User: The target is a TfoX/Sxy family protein from Bacillaceae.

Target sequence: MSAEEKYNQIAEQLKVTENASKGSMFGAKCIKINRKVFAMFFKDEMVFKLPPERQQQVLALEGVHHFEPMPGRPMKDWISVPHQGQWEELALEALNFIKVNA

Starting antibody Fv, with heavy (HC) and light (LC) chains each numbered sequentially: VH: EVQLQQFGAELVKPGASVKISCKASGYFSKYGSIDWVKQSHGKSLEWIGDIFPRDGDTVYNQKFKGKATLTVDKSSSTAYMELRSLTSEDTAIYYCARREGLFILHWGQGTSVTVSS VL: DIVMTQSPSSLSVSAGEKVTMSCKSSQSLSDDSDGFNMLAWYQQKPGQPPKLLISGGSHRASGVPDRFTGSGSGTDFTLTISSVQAEDLAVYYCQNQLGETATFGAGTKLELK

Predicted structure:
């Protein structure tokens, strides 16, 4: 299963179960809750907005890094994750983080 | 370098539909989208929506839902926009634009659509 | 939708003068992080499609002369041309890069005396 197919599957699941919606951010596919983006698909990785403590834990995984929409310009709180096995859990965590802080 | 070819002018009657094309002269992007933008004479630019060439997924500006339909043909590297139920409010230049990376949009030359009785 | 308000609607200046133009958004385009600004500037010369000048609020696109500077944060952004040249005759648009809809300002028309 390709990375984009896995992303699309997660996005459709959250639309049905959590009333999320699809969108576009920087020309990248993204997922929103209450009109706020919590996850996006960029260069075969998923990017999540996460609480600070969770960011530290996730960044310890190999290949995980801060999202950089421009080279050398990381966006705070946005974490890029290449590991598809982590995506479902992190997507729900990011959704709940944004939903609580709405 | 990717160039976007848009052709000509379309003169159409109210109530009709028009389908305009946007042909990429290189690869469709593996990532990113083809965006469509409306510019009425003497007015600002309005984002219509985008389409992701890899799977045909679309995102529309709510204002244009029901008015515009975006499609792609990957084999010919061509994006299409169909505008339906045309009125004089639809008279404009319509641009397609393609991202290089996240921020750089390469614009086509535009297709002029004139809706007249 | 995020409303983008540009001012002034037009400017008339002599070559070599410094100009500034304003773009204000109805909500902040700055991330909480380190001031990354979700705003672009475009130049549209007569009879041509728009051309990207500035992205991310202040990042000059490839081939754009140093006389063009994007600045500002939050809801208030400025495009500055330090010494206007004849080829700068155009309409300048700002665009929100944050919201669900990529909204544009109404533009600022630059004319040369």
């Amino acid at each position: 299963m390709s990375a984009e197919e896995k992303y699309n599957q997660i996005a459709e699941q959250l639309k049905v179960t959590e009333n999320a919606s699809k969108g576009s951010m920087f020309g990248a596919k993204c997922i929103k809750i209450n009109r706020k983006v919590f996850a996006m698909f960029f260069k075969d990785e998923m990017v999540f907005k996460l609480p600070p403590e969770r960011q530290q834990q996730v960044l310890a995984l190999e290949g995980v890094h801060h999202f950089e929409p421009m080279p050398g310009r990381p966006m705070k709180d946005w974490i890029s994750v290449p590991h598809q096995g982590q995506w479902e859990e992190l997507a729900l965590e990011a959704l709940n983080f944004i939903k609580v802080n709405a | 370098e990717v160039q976007l070819q848009q052709f000509g002018a379309e003169l159409v009657k109210p109530g009709a539909s028009v389908k305009i094309s946007c042909k990429a002269s290189g690869y469709f992007s593996k990532y990113g989208s083809i965006d469509w933008v409306k510019q009425s004479h003497g007015k600002s630019l309005e984002w219509i929506g985008d389409i992701f060439p890899r799977d045909g997924d679309t995102v529309y500006n709510q204002k244009f839902k029901g008015k515009a339909t975006l499609t792609v043909d990957k084999s010919s590297s061509t994006a299409y926009m169909e505008l339906r139920s045309l009125t004089s409010e639809d008279t404009a230049i319509y641009y397609c634009a393609r991202r290089e990376g996240l921020f750089i949009l390469h614009w086509g030359q535009g297709t002029s659509v004139t809706v007249s009785s | 939708d995020i409303v983008m308000t540009q001012s002034p609607s037009s400017l008339s200046v002599s070559a070599g003068e410094k100009v500034t133009m304003s773009c204000k958004s109805s909500q902040s385009l700055s991330d909480d992080s380190d001031g990354f600004n979700m705003l672009a500037w475009y130049q549209q010369k007569p009879g041509q499609p728009p051309k990207l000048l500035i992205s991310g609020g202040s990042h000059r696109a490839s081939g754009v002369p140093d006389r063009f500077t994007g600045s500002g944060s939050g809801t208030d952004f400025t495009l500055t041309i330090s010494s206007v040249q004849a080829e700068d005759l155009a309409v300048y648009y700002c665009q929100n890069q944050l919201g669900e809809t990529a909204t544009f300002g109404a533009g600022t028309k630059l004319e040369l005396k």

All structures and outcomes here are computed, and none has been tested by experiment.

The first candidate combines HC F52Q, LC H59L and LC Q97D. HC F52 rests against target S24, G27, A28 and K29, LC H59 meets target M70, and LC Q97 grazes target F26. What happens?

Expert: Computed binding goes down, and the starting sequence remains the parent. The complex cannot be placed reliably, so the new contacts are unknown and no single substitution can be blamed.

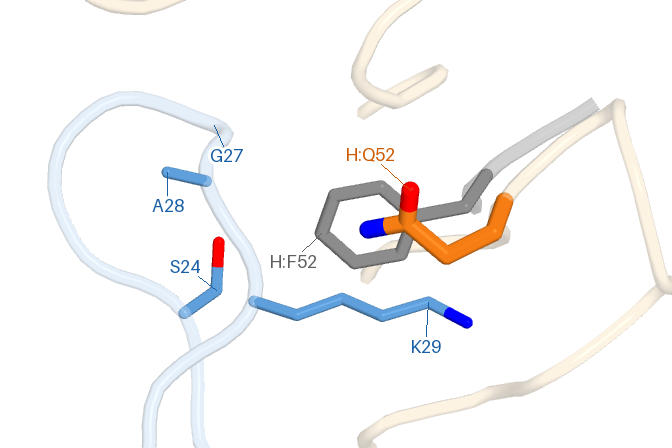
HC F52Q beside target S24, G27, A28 and K29, with the old side chain gray, the new one orange and the target blue. Only one of the repeated predictions is pictured each time, with dashes for its possible hydrogen bonds; the text follows the consensus of the predictions, so the two can differ.

User: What about LC Q97V alone, replacing the glutamine that grazes target F26?

Expert: This lowers computed binding and leaves the pose uncertain. Such a faint contact hardly explains the loss; the glutamine may help shape CDR-L3 or support the pairing of the chains.

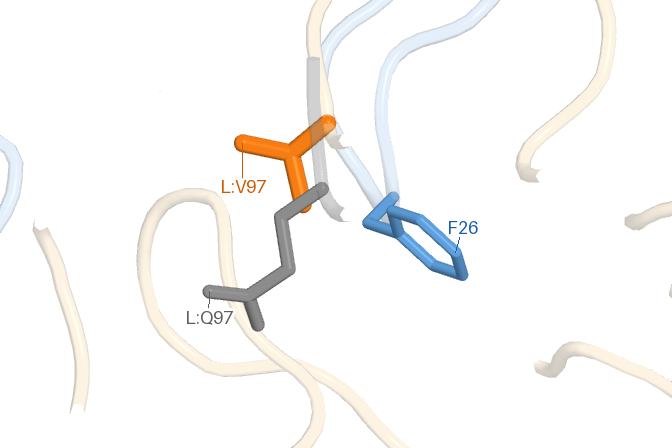
LC Q97V near target F26.

User: And HC F52M alone, where the CDR-H2 ring covers target S24, G27, A28 and K29?

Expert: Computed binding drops sharply, with no dependable pose. Methionine is also hydrophobic, which suggests that this shallow patch of mostly small residues needs the flat, rigid shape of the ring.

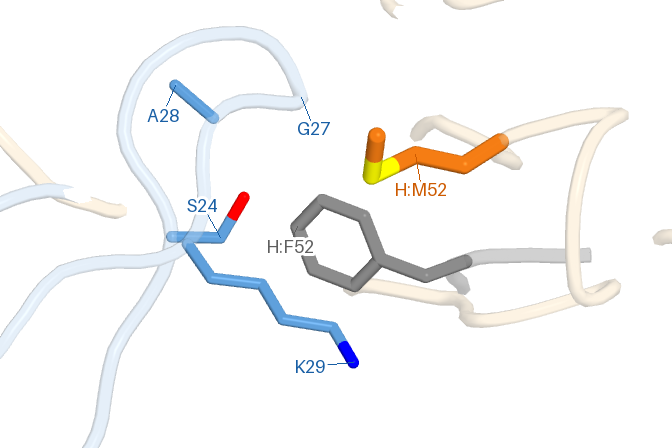
HC F52M beside target S24, G27, A28 and K29.

User: Next come HC L102V, LC M38K and LC Q97Y. HC L102 sits against target F26, F42, F67 and P69, LC M38 against target F26 and M75, and LC Q97 at the edge of target F26.

Expert: Computed binding falls, and the pose is again unresolved. A shorter side chain and a new charge could both suit this hydrophobic patch poorly, though replacing LC Q97 might be enough by itself.

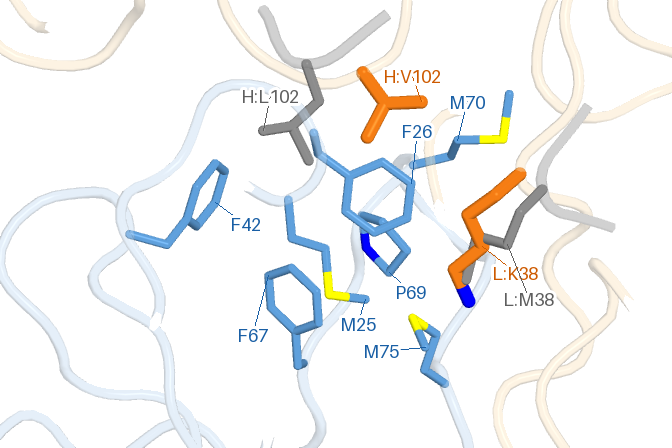
HC L102V and LC M38K laid onto the earlier pose, near target F26, F42, F67, P69 and M75.

User: HC Y31 in CDR-H1 lies against target K43 and D44 and hydrogen-bonds to D44. What does HC Y31F do?

Expert: Computed binding goes up, making this the parent sequence. The ring keeps both neighbors without the hydrogen bond, while HC V59 loses target S24 and LC F36 loses target R73. The hydroxyl seems dispensable, but the contacts do not explain the gain.

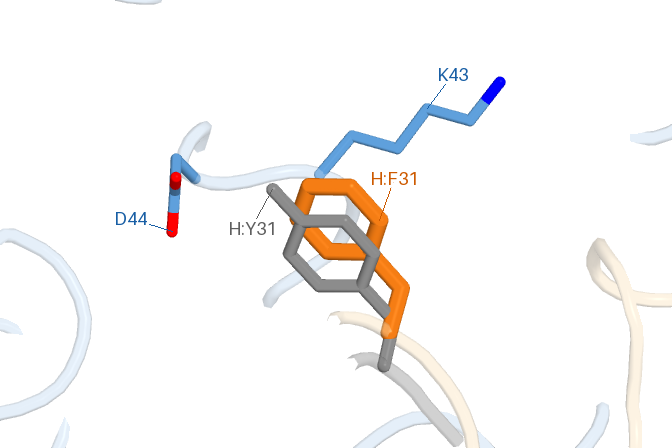
HC Y31F beside target K43 and D44.

User: In this parent, LC S33 in CDR-L1 hydrogen-bonds to target D77. How does LC S33M fare?

Expert: It brings computed binding down. Methionine reaches target P74, M75 and K76, but the serine's bond is gone, LC D31 loses its bond to target W78, and LC F36 leaves target F26. LC D32 also approaches the like-charged target D77. The bulkier residue probably pushes the loop into a poorer position.

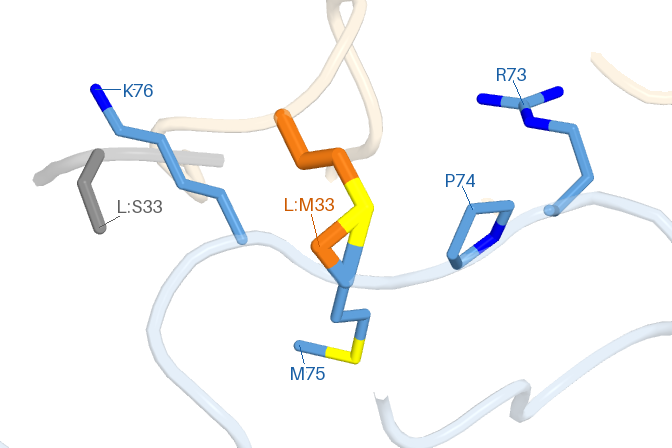
LC S33M near target R73, P74, M75 and K76, with the old binder laid onto the new pose.

User: Consider HC S33K, LC H59E and LC Q97L. HC S33 brushes target G27, LC H59 contacts target M70, and LC Q97 skims target M25 and F26.

Expert: There is a large drop in computed binding, and no trustworthy pose. Lysine may crowd target G27 and glutamate may suit target M70 poorly, but neither effect can be separated from the loss of LC Q97.

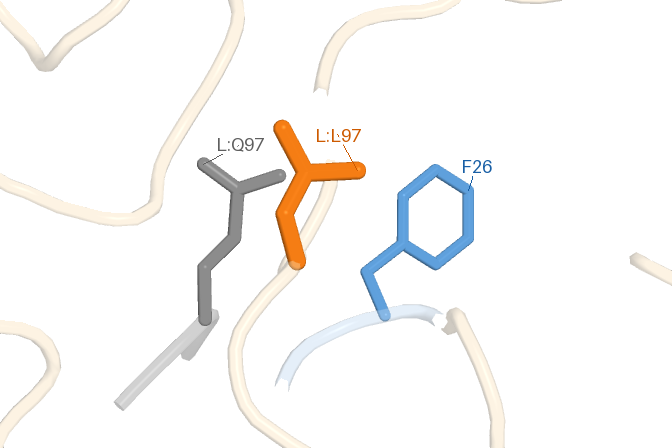
LC Q97L near target F26.

User: What of HC D55L, HC F103W and LC S58Y? HC D55 forms a salt bridge with target K29 and a hydrogen bond with target N8, close to the like-charged target E4. HC F103 contacts target F26, P69 and M70, and LC S58 just reaches target R73.

Expert: Computed binding goes down as the pose shifts. The leucine meets target E4 and E5, the tryptophan lies on target F26 and G27 with a backbone bond to F26, and the tyrosine bonds to target R73. These gains apparently fail to repay the lost salt bridge, the departure of HC F31 from target K43 and D44, and the broken bond from HC D50 to target S24.

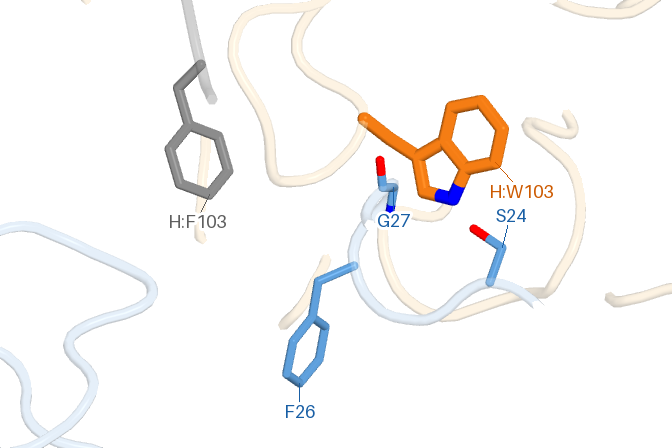
HC F103W near target S24, F26 and G27, with the old binder laid onto the new pose.

User: Another candidate pairs HC F52V with LC G56A. HC F52 covers target G27, A28 and K29, while LC G56 has no lasting contact.

Expert: The pair reduces computed binding. Alanine reaches target M70, but valine makes no stable contact, and HC D50, D55 and D57 lose their links to target S24, N8 and K22, respectively. The ring may brace this polar network, although its removal is not isolated here.

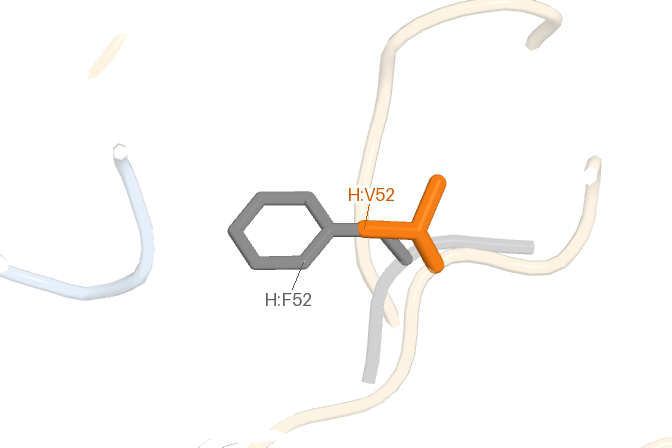
HC F52V with the old binder laid onto the new pose and no target residue close enough to draw.

User: How about LC S33G with LC A102F? The serine bonds to target D77, and the CDR-L3 alanine has no regular partner.

Expert: Computed binding rises substantially, and this becomes the parent sequence. The glycine only grazes target K76, and the phenylalanine target S24. Elsewhere, HC G101 gains a backbone hydrogen bond with target F26, HC V59 regains target S24 and LC E100 settles against target R35, while HC F52, L102 and F103 lose target G27, F42 and F26, respectively. The benefit looks like a reseating of the loops, and neither substitution can claim it alone.

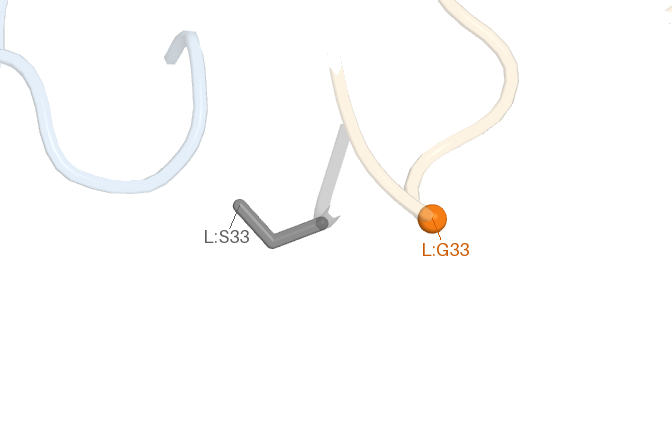
LC S33G with the old binder laid onto the new pose and no target residue close enough to draw.

User: HC R99 in CDR-H3 leans on target F26 and G27. What follows from HC R99V?

Expert: Computed binding holds about level, so the parent stays. Valine keeps only target G27, and HC V59 slips off target S24. The arginine's length and charge appear to add little.

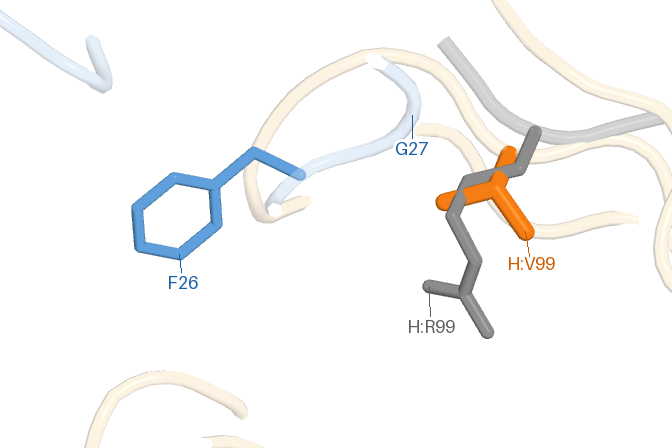
HC R99V near target F26 and G27.

User: LC G99 makes no persistent contact with the target. Does LC G99D matter?

Expert: Yes, computed binding declines. The aspartate finds no partner either, and neighboring LC E100 loses its salt bridge and packing with target R35. Glycine may permit the backbone shape that aims this glutamate.

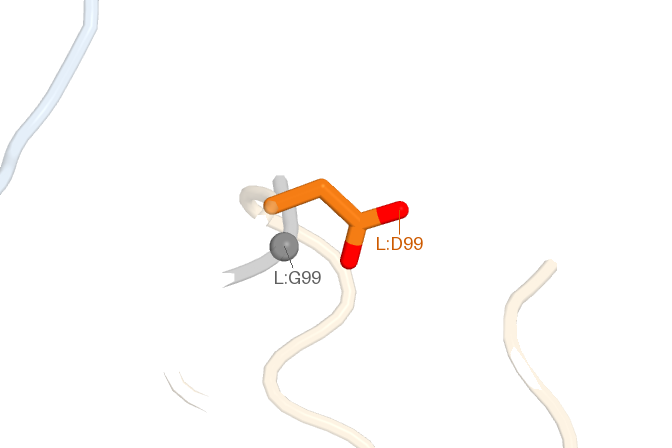
LC G99D, with no target residue close enough to draw.

User: Take HC S33A with HC V59H. The serine now sits against target G27, and the valine against target G23 and S24.

Expert: Computed binding goes down steeply. Alanine only skims target G27, and histidine keeps just target G23. HC D57 and T58 both lose their bonds to target K22, and LC E100 loses its salt bridge to target K32. The larger histidine may pry CDR-H2 from the target strand, though the alanine could contribute.

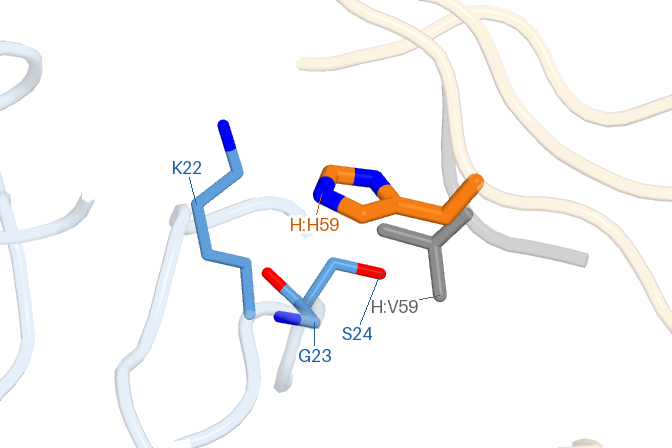
HC V59H near target K22, G23 and S24.

User: What about HC F103E, LC G35P and LC F36Y? HC F103 touches target M70, LC G35 has no steady partner, and LC F36 lies against target P69 and R73.

Expert: Together they raise computed binding and are carried forward. The tyrosine spreads across target P69, M70, R73, P74 and M75, hydrogen-bonding to the backbone of M70 and R73. Proline grazes target R73 and P74, glutamate makes no lasting contact, and the LC D32 backbone bonds to target K76. Tyrosine anchoring the target loop, perhaps with proline stiffening CDR-L1, is a plausible cause, but neither is tested alone.

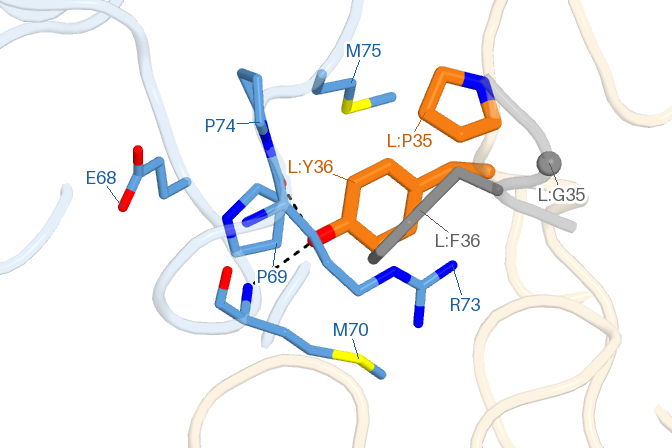
LC F36Y and LC G35P beside target P69, M70, R73, P74 and M75.

User: Next are HC F31Y, HC L102I and LC D34S. HC F31 contacts target K43 and D44, HC L102 contacts target F26, P69 and M70, and LC D34 rests on target K76 and bonds to its backbone.

Expert: Computed binding is essentially unchanged, and the parent is kept. Tyrosine restores the bond to target D44, isoleucine keeps the leucine's partners, and serine only brushes target M75 and K76. LC Y36 loses target P74. Small gains and losses may cancel.

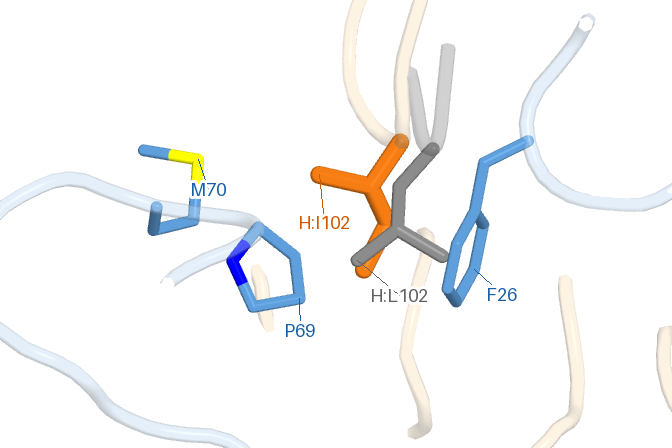
HC L102I beside target F26, P69 and M70.

User: HC G32 lightly touches target G27. What does HC G32N do?

Expert: Computed binding goes down. Asparagine touches that residue just as lightly, but HC K30 loses its salt bridge to target D44, and HC F31 leaves target K43 and D44. The glycine probably lets CDR-H1 bend toward them.

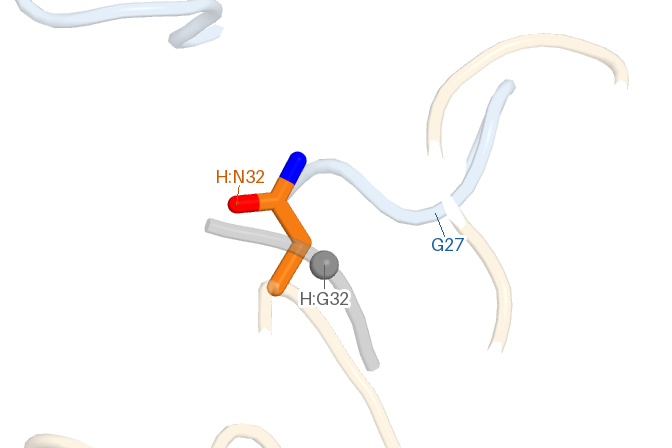
HC G32N near target G27.

User: And HC R99V in the current parent, where the arginine contacts only target G27?

Expert: Again computed binding barely moves, and the arginine stays. Valine keeps the contact, and HC E100 gains a salt bridge to target K43 without evident benefit.

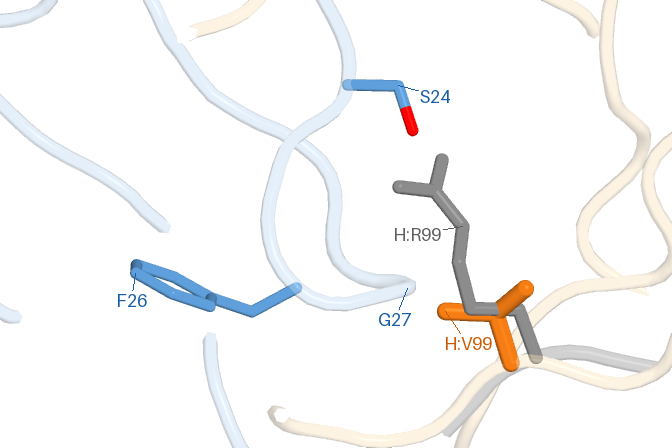
HC R99V near target S24, F26 and G27.

User: What about HC F31M, HC D57S and LC S55F? HC F31 lies on target K43 and D44, HC D57 forms salt bridges with target K22 and K29, and the framework residue LC S55 grazes target M70.

Expert: Computed binding decreases. Methionine has no stable contact, serine only brushes target K29, and HC K30 loses target D44. The phenylalanine gains target M70 as HC L102 loses it. That exchange probably cannot offset the missing ring and salt bridges.

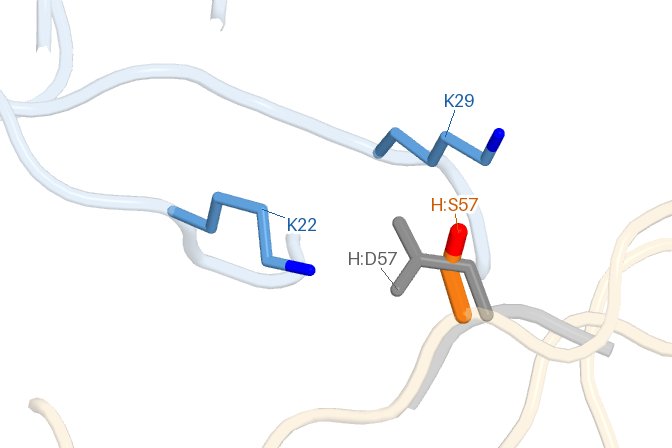
HC D57S near target K22 and K29.

User: Which design is best overall, and what does this target want?

Expert: The best carries HC Y31F and F103E with LC S33G, G35P, F36Y and A102F. Its computed binding is far above the start, and its interface is confidently predicted.

Final sequence: VH: EVQLQQFGAELVKPGASVKISCKASGYFSKFGSIDWVKQSHGKSLEWIGDIFPRDGDTVYNQKFKGKATLTVDKSSSTAYMELRSLTSEDTAIYYCARREGLEILHWGQGTSVTVSS VL: DIVMTQSPSSLSVSAGEKVTMSCKSSQSLSDDGDPYNMLAWYQQKPGQPPKLLISGGSHRASGVPDRFTGSGSGTDFTLTISSVQAEDLAVYYCQNQLGETFTFGAGTKLELK

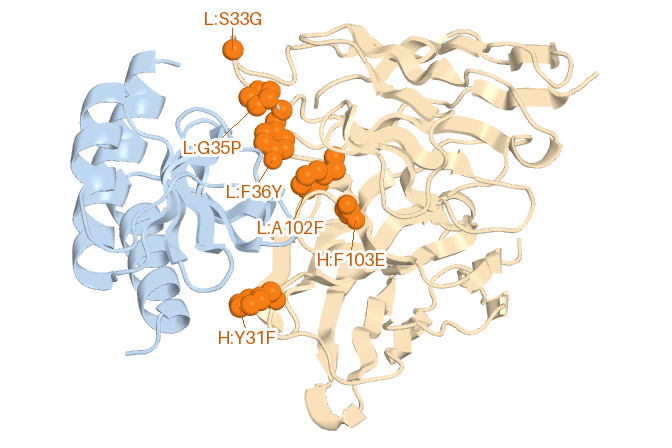
The final complex, with the target pale blue, the binder pale orange and side chains that differ from the start as orange spheres.

The predictions favor hydrophobic side chains around target F26: leucine or perhaps isoleucine at HC 102 and methionine at LC 38, with a backbone bond from HC G101. They favor aromatic rings at HC 52 over target A28 and K29, at HC 31 against target K43 and D44, and at LC 36, where tyrosine also bonds to the backbone of the target loop around M70 and R73.

Complementary charges surround these contacts. Acidic HC D55 and D57 face target K29, with D57 also reaching target K22, and LC E100 faces target K32 and R35. Basic HC K30 and R54 meet target D44, with R54 also reaching target E4.

The predictions also favor keeping glycine at HC 32 and LC 99, glutamine at LC 97, and small residues at LC 33 and HC 59, while HC 99 accepts arginine or valine. They disfavor removing the ring at HC 52, giving up the CDR-H2 acids, and adding bulk that gains a local contact while displacing its neighbors.